A glutamate on a strand of the target, a lipoyl-binding domain-containing protein, reaches toward a pair of arginines and a tyrosine on the starting nanobody. Around it lie other charged side chains and small hydrophobic patches. The structures here are computed, and each reported effect on binding comes from calculation rather than experiment.

The target: MKLEGGQMELRDIKELMKVLKKEEMHEIKVRYGKVKLTIKNSEEPHVENIRTEIKAEKKEEQKIDTVKEEVVKSQNVGEIKLANLEKGMPVHKGMKLGKITTIGVETDVKSPVDGVLKEILVSDQAAVDFAKPLFIIEVL

The starting nanobody: QVQLVESGGGLVQAEGSLRLSCLVSGDLFSGYVMGWYRQAPGKQREFVARINDQGSKSYADSVRGRFTISKDNSKKTLYLQMGSLQPEDTAVYYCRLIAYDDYWGQGTQVTVSS

In silico complex, binder last:
């Protein structure tokens, strides 16, 4: 792998991925500011590390990225109906925040954590698709 | 592919002001929730301010009345105007864009001296 001009191109990233898969145990250390990257190429969660040209070390990012917020995203395509919600209200794990109707089938949207409902990101009766952000919950 | 680049950090005296900018590259800017977070040494990253896709703004209690979040869609830039800065505002400030994926910038250091 060679880097010229201080820039990484898509083909350079592909070569790094090939080396990681071949060696399996190798670490790639890419410095961008204060970020160090460590990859084990056989694990499913590490696929996210190859989406960008610059990666951060997973262990450090997971601790730093554990903000006290959870973004609840839609798992379905459909129309959402919100429960009777107010910003700032307490929520608990499993509490129904709304439901999504997909061609006559309703699926509940539930809080995955205990916390406080900080944001409602969609309007009642809005169309939603997979992975659309719906709520932000501050985790206690 | 989306990248967020913060700028505008630096050293400032207490009671001073600073404006942070977050330039968003890529096609994701309008219609998404964006915000500012900060992380002081040894602490977890915490919410500072957020602006939703309708322009509605939210602030942490610790910054309400002192900080203002705004955005300029034509420049694809999110701003944080920080006034009445105090030493406890010292932190690395991060830009966040909440879309179908969650995007973070690299951070910009703000240091407030007493």
């Amino acid at each position: 792998m060679k880097l010229e001009g201080g820039q990484m191109e898509l083909r350079d990233i592909k070569e790094l991925m090939k080396v990681l898969k071949k060696e399996e145990m190798h670490e790639i250390k890419v410095r961008y500011g204060k970020v160090k990257l460590t990859i084990k190429n056989s694990e499913e969660p590490h696929v996210e590390n190859i989406r960008t040209e610059i990666k951060a070390e997973k262990k450090e990012e997971q601790k730093i990225d554990t903000v006290k917020e959870e973004v609840v995203k839609s798992q379905n395509v459909g129309e959402i109906k919100l429960a009777n919600l107010e910003k700032g209200m307490p929520v608990h794990k499993g509490m129904k925040l709304g439901k999504i109707t997909t061609i006559g089938v309703e699926t509940d949207v539930k809080s995955p954590v205990d916390g406080v409902l900080k944001e409602i990101l969609v309007s009642d009766q809005a169309a939603v698709d997979f992975a659309k952000p719906l709520f932000i919950i501050e985790v206690l | 592919q989306v990248q967020l680049v913060e700028s505008g950090g630096g050293l400032v005296q207490a009671e001073g002001s600073l404006r942070l900018s977050c330039l968003v590259s890529g096609d994701l800017f309008s219609g998404y929730v964006m915000g500012w977070y900060r992380q002081a040494p040894g602490k977890q990253r915490e919410f500072v301010a957020r602006i939703n896709d309708q322009g509605s703004k939210s602030y942490a209690d610790s910054v309400r009345g002192r900080f203002t979040i705004s955005k300029d869609n034509s420049k694809k830039t999110l701003y944080l105007q920080m006034g009445s800065l105090q030493p406890e505002d010292t932190a690395v400030y991060y830009c966040r864009l909440i879309a179908y994926d969650d995007y973070w910038g690299q951070g910009t250091q703000v240091t407030v001296s007493s």

Numbering runs sequentially along each chain, without an antibody scheme. That glutamate is the target's Glu69, and its nanobody partners are Arg50, Arg96 and Tyr37. Every substitution is in the nanobody, and each mutant is built on and compared with the best design so far.

What does Ser58Asp/Tyr100Phe do? In CDR2, Ser58 hydrogen-bonds to the target's Glu119. In CDR3, Tyr100 hydrogen-bonds to the target's Asp129, rests against Ala131 and Lys132, and binds Lys73 through its backbone. The mutant ranks far worse, with no reliable binding pose. Aspartate may repel Glu119, and phenylalanine lacks tyrosine's hydroxyl, so either could be responsible.

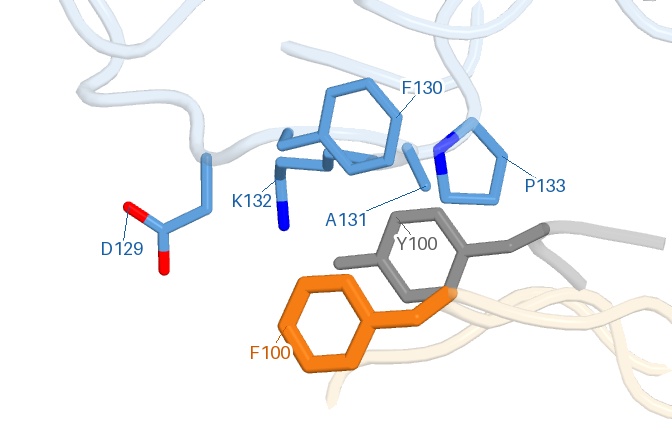
Tyr100Phe beside target residues Asp129 to Pro133, with the old side chain gray, the new one orange and the target's residues blue. Only one of the repeated predictions is pictured each time, with dashes for its possible hydrogen bonds; a bond that most other predictions lack is treated as absent in the text.

How does Ile98Phe/Asp102Tyr fare? Both sit in CDR3, where Ile98 packs against the target's Val71 and Pro133 and Asp102 grazes its Lys73. Predicted affinity falls sharply, and the nanobody cannot be placed with confidence. The rings may be too bulky, and a negative charge near Lys73 is also gone.

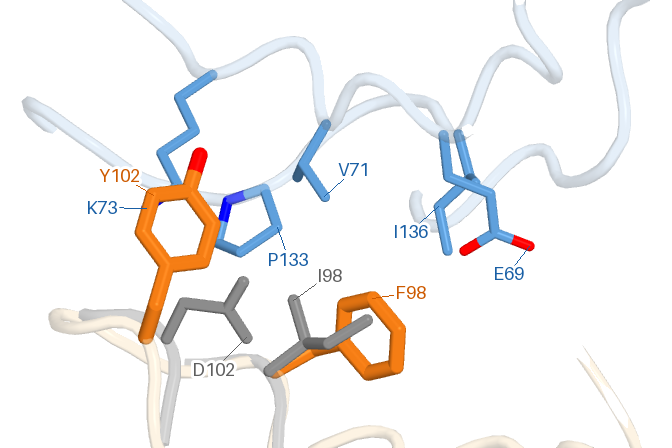
Ile98Phe/Asp102Tyr overlaid on the earlier pose, near the target's Val71, Lys73 and Pro133.

What about Tyr100Gly/Asp102Gly, which removes the ring lying against the target's Asp129 and the acid beside its Lys73? This is expected to hurt badly, and no convincing pose emerges. Besides giving up side-chain contacts, the glycines probably loosen CDR3.

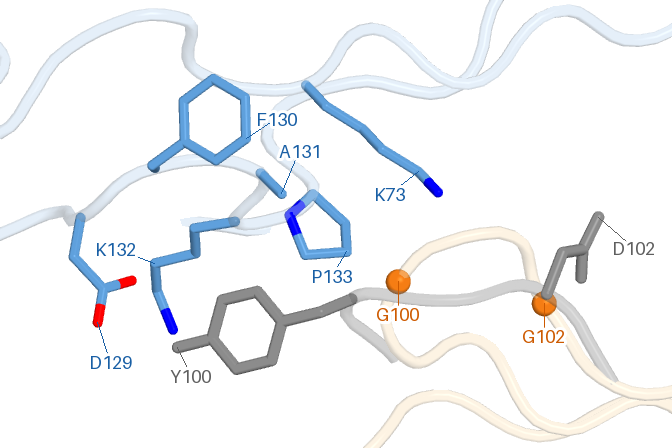
Tyr100Gly/Asp102Gly overlaid on the earlier pose, with the target's Lys73 and Asp129 to Pro133.

What happens when Ile98Thr/Tyr100Arg puts more polar side chains at the contacts with the target's Val71, Pro133 and Asp129? The mutant ranks worse. In a shifted pose, Thr98 keeps Val71 but leaves Pro133 to the nanobody's Val33. Arg100 retains the backbone bond to Lys73 and lies against Phe130 and Ala131, yet does not pair with Asp129. A complementary charge apparently cannot stand in for a good fit.

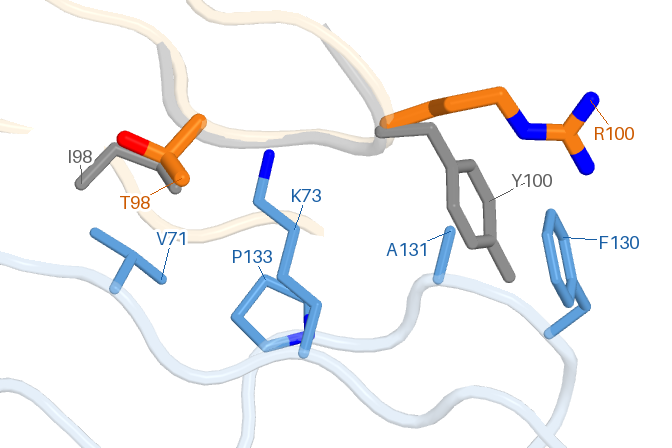
Ile98Thr/Tyr100Arg near the target's Val71, Phe130, Ala131 and Pro133, with the old binder overlaid on the new pose.

How does the site respond to Val33Phe/Ile98Tyr? Val33, in CDR1, touches the target's Leu121, while Ile98 covers its Val71 and Pro133. The pair is predicted to be very damaging and leaves the pose uncertain. Aromatic rings plausibly crowd surfaces that compact, branched side chains already reach.

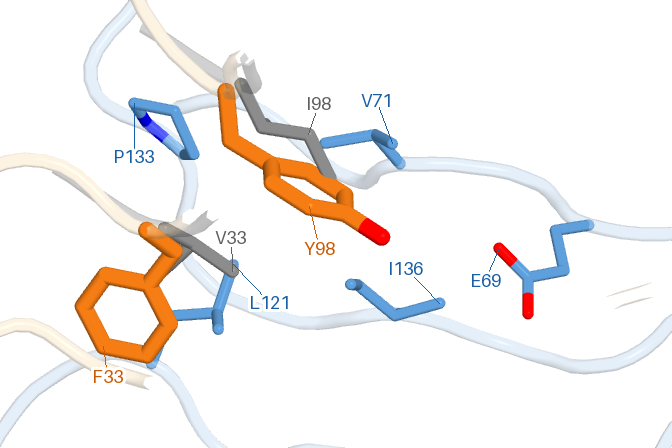
Val33Phe/Ile98Tyr overlaid on the earlier pose, near the target's Val71, Leu121 and Pro133.

And Ile98Phe/Asp101Trp? This changes the same Val71 and Pro133 contact along with CDR3's Asp101, which forms a salt bridge with the target's Arg51. It ranks far worse, without a dependable pose. Phe98 has now appeared in two such mutants, which casts suspicion on it, though the lost charge and tryptophan's bulk could also matter.

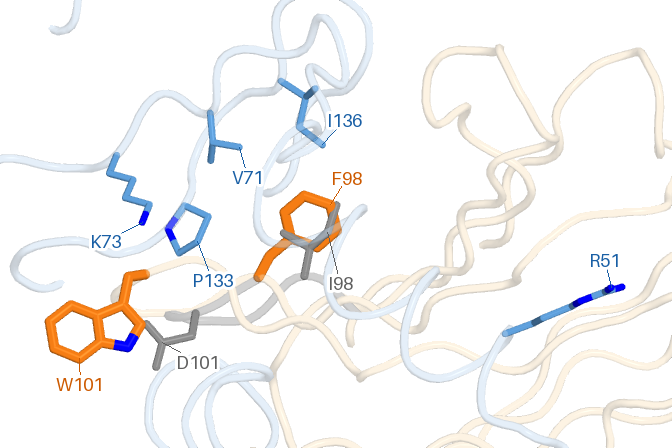
Ile98Phe/Asp101Trp with the target's Arg51, Val71, Lys73 and Pro133.

What comes of Arg50Asn/Ile98Leu? Arg50, in CDR2, forms salt bridges with the target's Glu69 and Glu119 and leans on its Ile136, while Ile98 sits on Val71 and Pro133. Predicted affinity drops steeply, and no pose is trustworthy. Short, neutral asparagine cannot span the glutamates, which seems the likelier cause, although leucine's different branching may contribute.

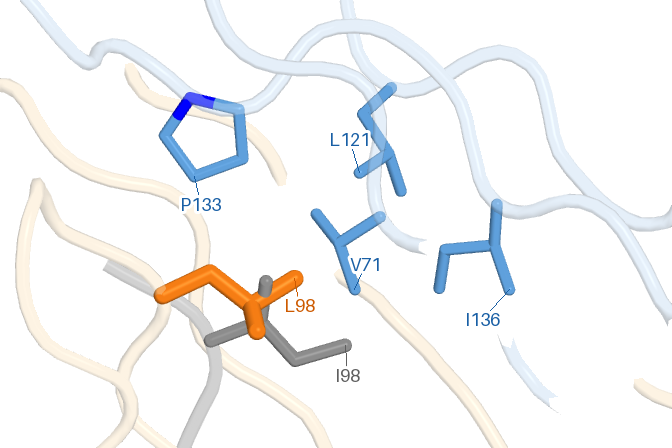
Ile98Leu among the target's Val71, Leu121, Pro133 and Ile136.

Where does Ser58Gly/Tyr100Leu land? The original side chains hydrogen-bond to the target's Glu119 and Asp129, respectively. The substitutions are expected to hurt greatly, and the complex has no well-defined arrangement. Neither replacement offers a hydroxyl to those acids, a plausible explanation.

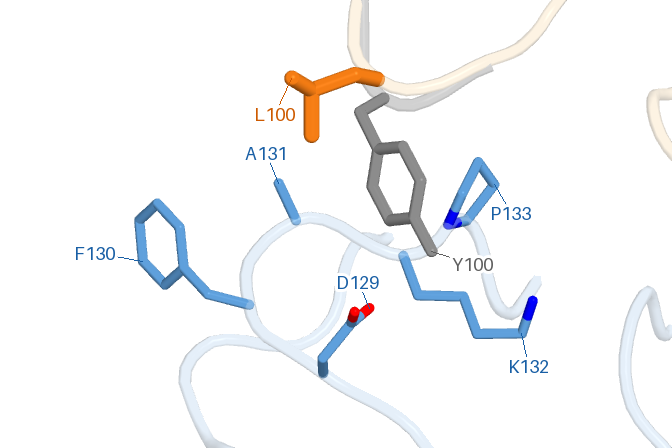
Tyr100Leu overlaid on the earlier pose, beside target residues Asp129 to Pro133.

What if Ser58Met/Tyr100Trp puts larger residues against the same Glu119 and Asp129? The result ranks worse. The pose shifts, and Met58 touches Glu119 without a hydrogen bond. Trp100 keeps the backbone bond to Lys73 and the contact with Ala131 but loses Asp129 and Lys132. Extra surface seems a poor exchange for well-placed polar groups.

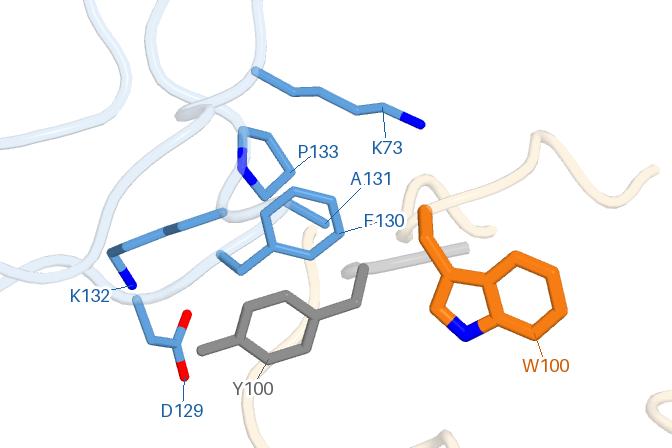
Tyr100Trp with the target's Lys73 and Asp129 to Pro133.

What is the effect of Met34Leu/Asn52Leu? Neither Met34 in CDR1 nor Asn52 in CDR2 is in steady contact with the target. Predicted affinity rises sharply, making this the best design so far. The pose adjusts and Leu52 settles against the target's Leu121, while Leu34 stays out of contact. Covering that hydrophobic side chain probably helps, though Leu34 could act indirectly.

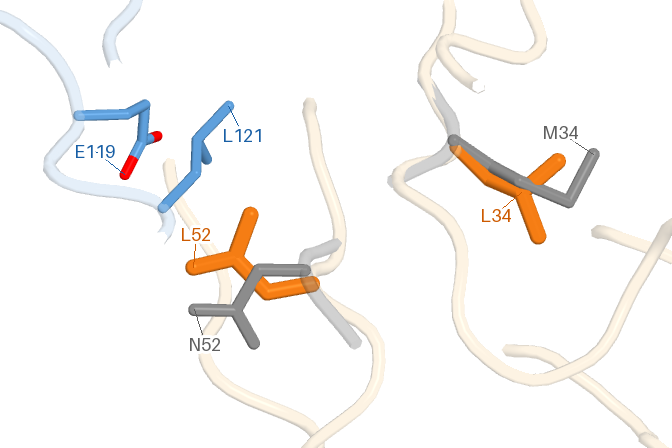
Met34Leu/Asn52Leu with the target's Glu119 and Leu121, and the old binder overlaid on the new pose.

With both leucines in place, what does Phe29Pro/Ser56Glu bring? These CDR1 and CDR2 positions also lack a lasting target contact. The pair is predicted to be advantageous and is carried forward. Glu56 forms a salt bridge with the target's Lys87 but comes close to the like-charged Glu119. The pose moves, and the target's Lys73 gains a backbone hydrogen bond from Ala99 and a salt bridge from Asp102. Pro29 makes no steady contact, but might reshape CDR1 in a way that favors this seating.

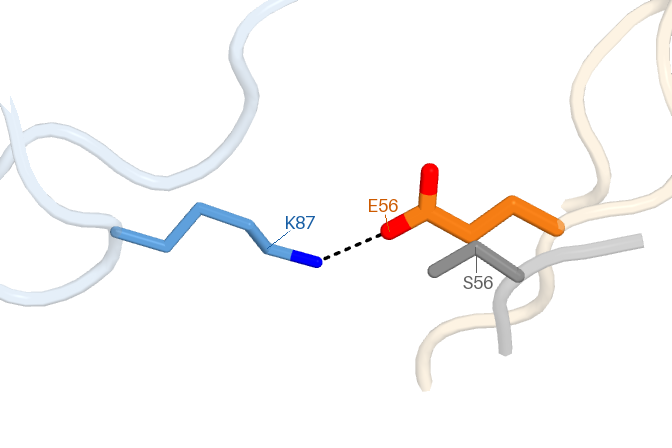
Ser56Glu and the target's Lys87.

How about Ser30Gly/Leu52Tyr? Ser30, in CDR1, brushes the target's Lys132, and Leu52 lies on its Leu121. This mutant ranks far worse. Gly30 loses its contact, while Tyr52 keeps Leu121 and adds a hydrogen bond to Glu119. Elsewhere, Glu56 moves away from Glu119, Ser58 loses a hydrogen bond to the target's Lys87, and Tyr100 leaves its Phe130. The larger ring may disturb the fit, or glycine may slacken CDR1.

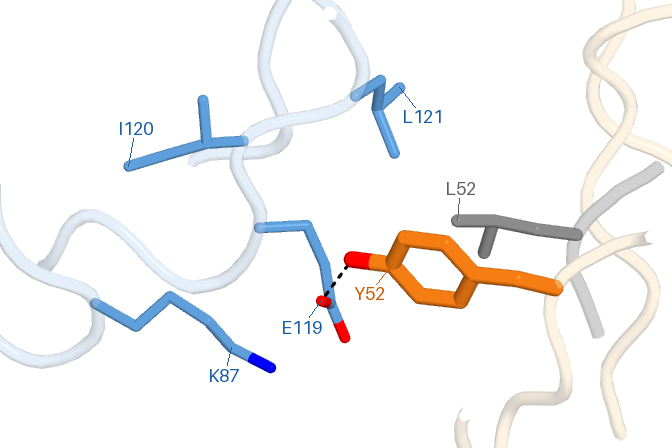
Leu52Tyr near the target's Lys87, Glu119, Ile120 and Leu121.

What follows from Glu56Ser/Asp101Thr? Glu56 pairs with the target's Lys87 while sitting near its Glu119, and Asp101 by now only skims its Lys73. The change is expected to help and becomes the best design so far. The restored Ser56 has no steady contact, Ser58's bond to Lys87 disappears, and Thr101 still only skims Lys73. Relief of repulsion from Glu119 may outweigh the lost bonds, though threonine's share is unknown. The Lys87 salt bridge thus looks dispensable.

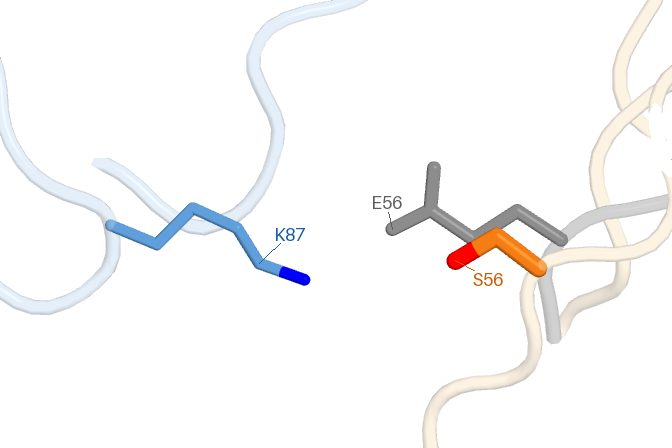
Glu56Ser and the target's Lys87.

How does Arg50Gly/Arg96Asn compare? Arg50 bridges the target's Glu69 and Glu119, and CDR3's Arg96 also pairs with Glu69. It is predicted to be severely damaging, with no credible pose. The glutamates are left without their positive partners, the likely cause, and consistent with the earlier mutant lacking Arg50.

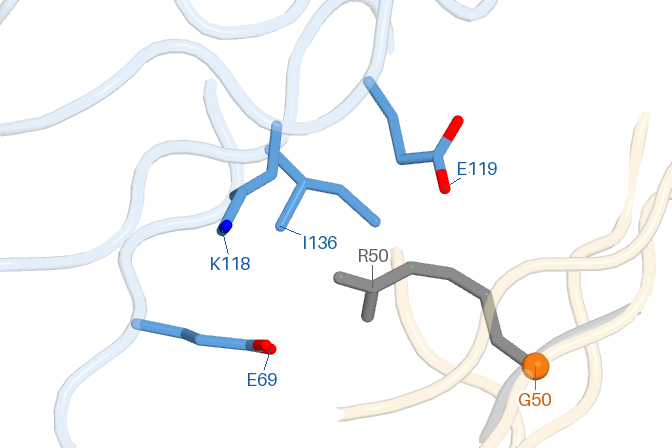
Arg50Gly overlaid on the earlier pose, with the target's Glu69, Glu119 and Ile136.

And what of Leu52Phe/Tyr100Ser? Leu52 meets the target's Leu121, while Tyr100 hydrogen-bonds to its Asp129 and lies along Phe130 to Lys132. Predicted affinity falls. Phe52 touches both Leu121 and Glu119, but Ser100 keeps only Ala131 and the backbone bond to Lys73. Serine's hydroxyl probably cannot reach Asp129, and the ring at 52 may carry its own cost.

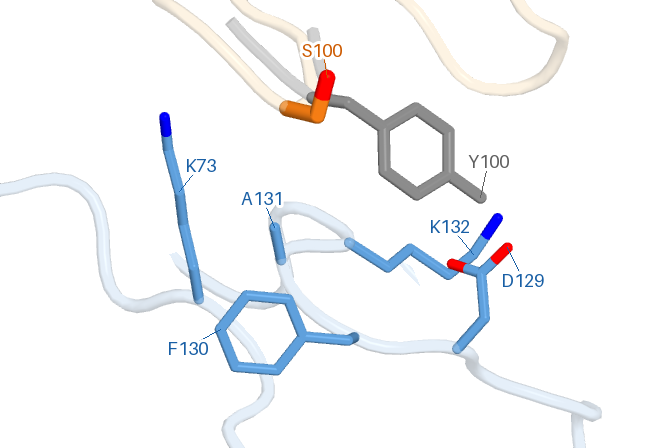
Tyr100Ser with the target's Lys73 and Asp129 to Lys132.

The best design overall carries Phe29Pro/Met34Leu/Asn52Leu/Asp101Thr. It ranks far better than the start, and its interface is predicted with confidence.

Its sequence: QVQLVESGGGLVQAEGSLRLSCLVSGDLPSGYVLGWYRQAPGKQREFVARILDQGSKSYADSVRGRFTISKDNSKKTLYLQMGSLQPEDTAVYYCRLIAYTDYWGQGTQVTVSS

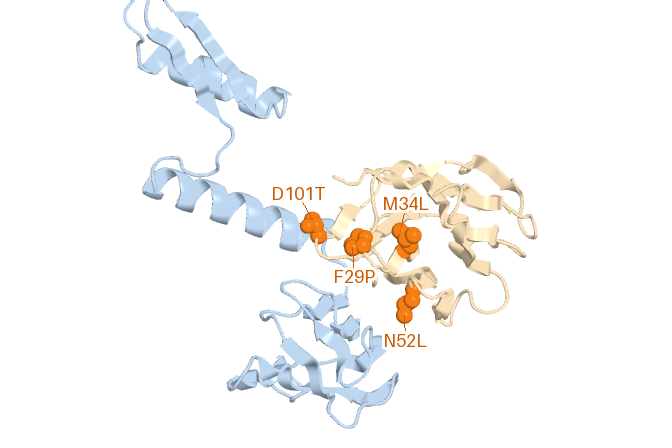
The whole final complex, with the target pale blue, the nanobody pale orange and side chains that differ from the start as orange spheres.

For this target, the predictions favor long positive side chains at nanobody positions 50 and 96 facing Glu69, with Arg50 also reaching Glu119, and a small hydroxyl at 58 for Glu119. They favor aliphatic residues on the hydrophobic patches: Val33 and Leu52 on Leu121, and Ile98 on Val71 and Pro133. Tyrosine at 100 combines a ring along the target's Phe130 to Lys132 with a hydrogen bond to Asp129, while the CDR3 backbone and Asp102 hold Lys73. The framework's Tyr37, Gln44, Arg45 and Trp104, never varied, cover the target's stretch from Asp65 to Glu69.

The predictions argue against removing the arginines, replacing Tyr100, placing aromatic rings at 33, 52 or 98, and crowding Glu119 with negative charge. Because substitutions always came in pairs, these preferences are inferences, best supported where several mutants agree.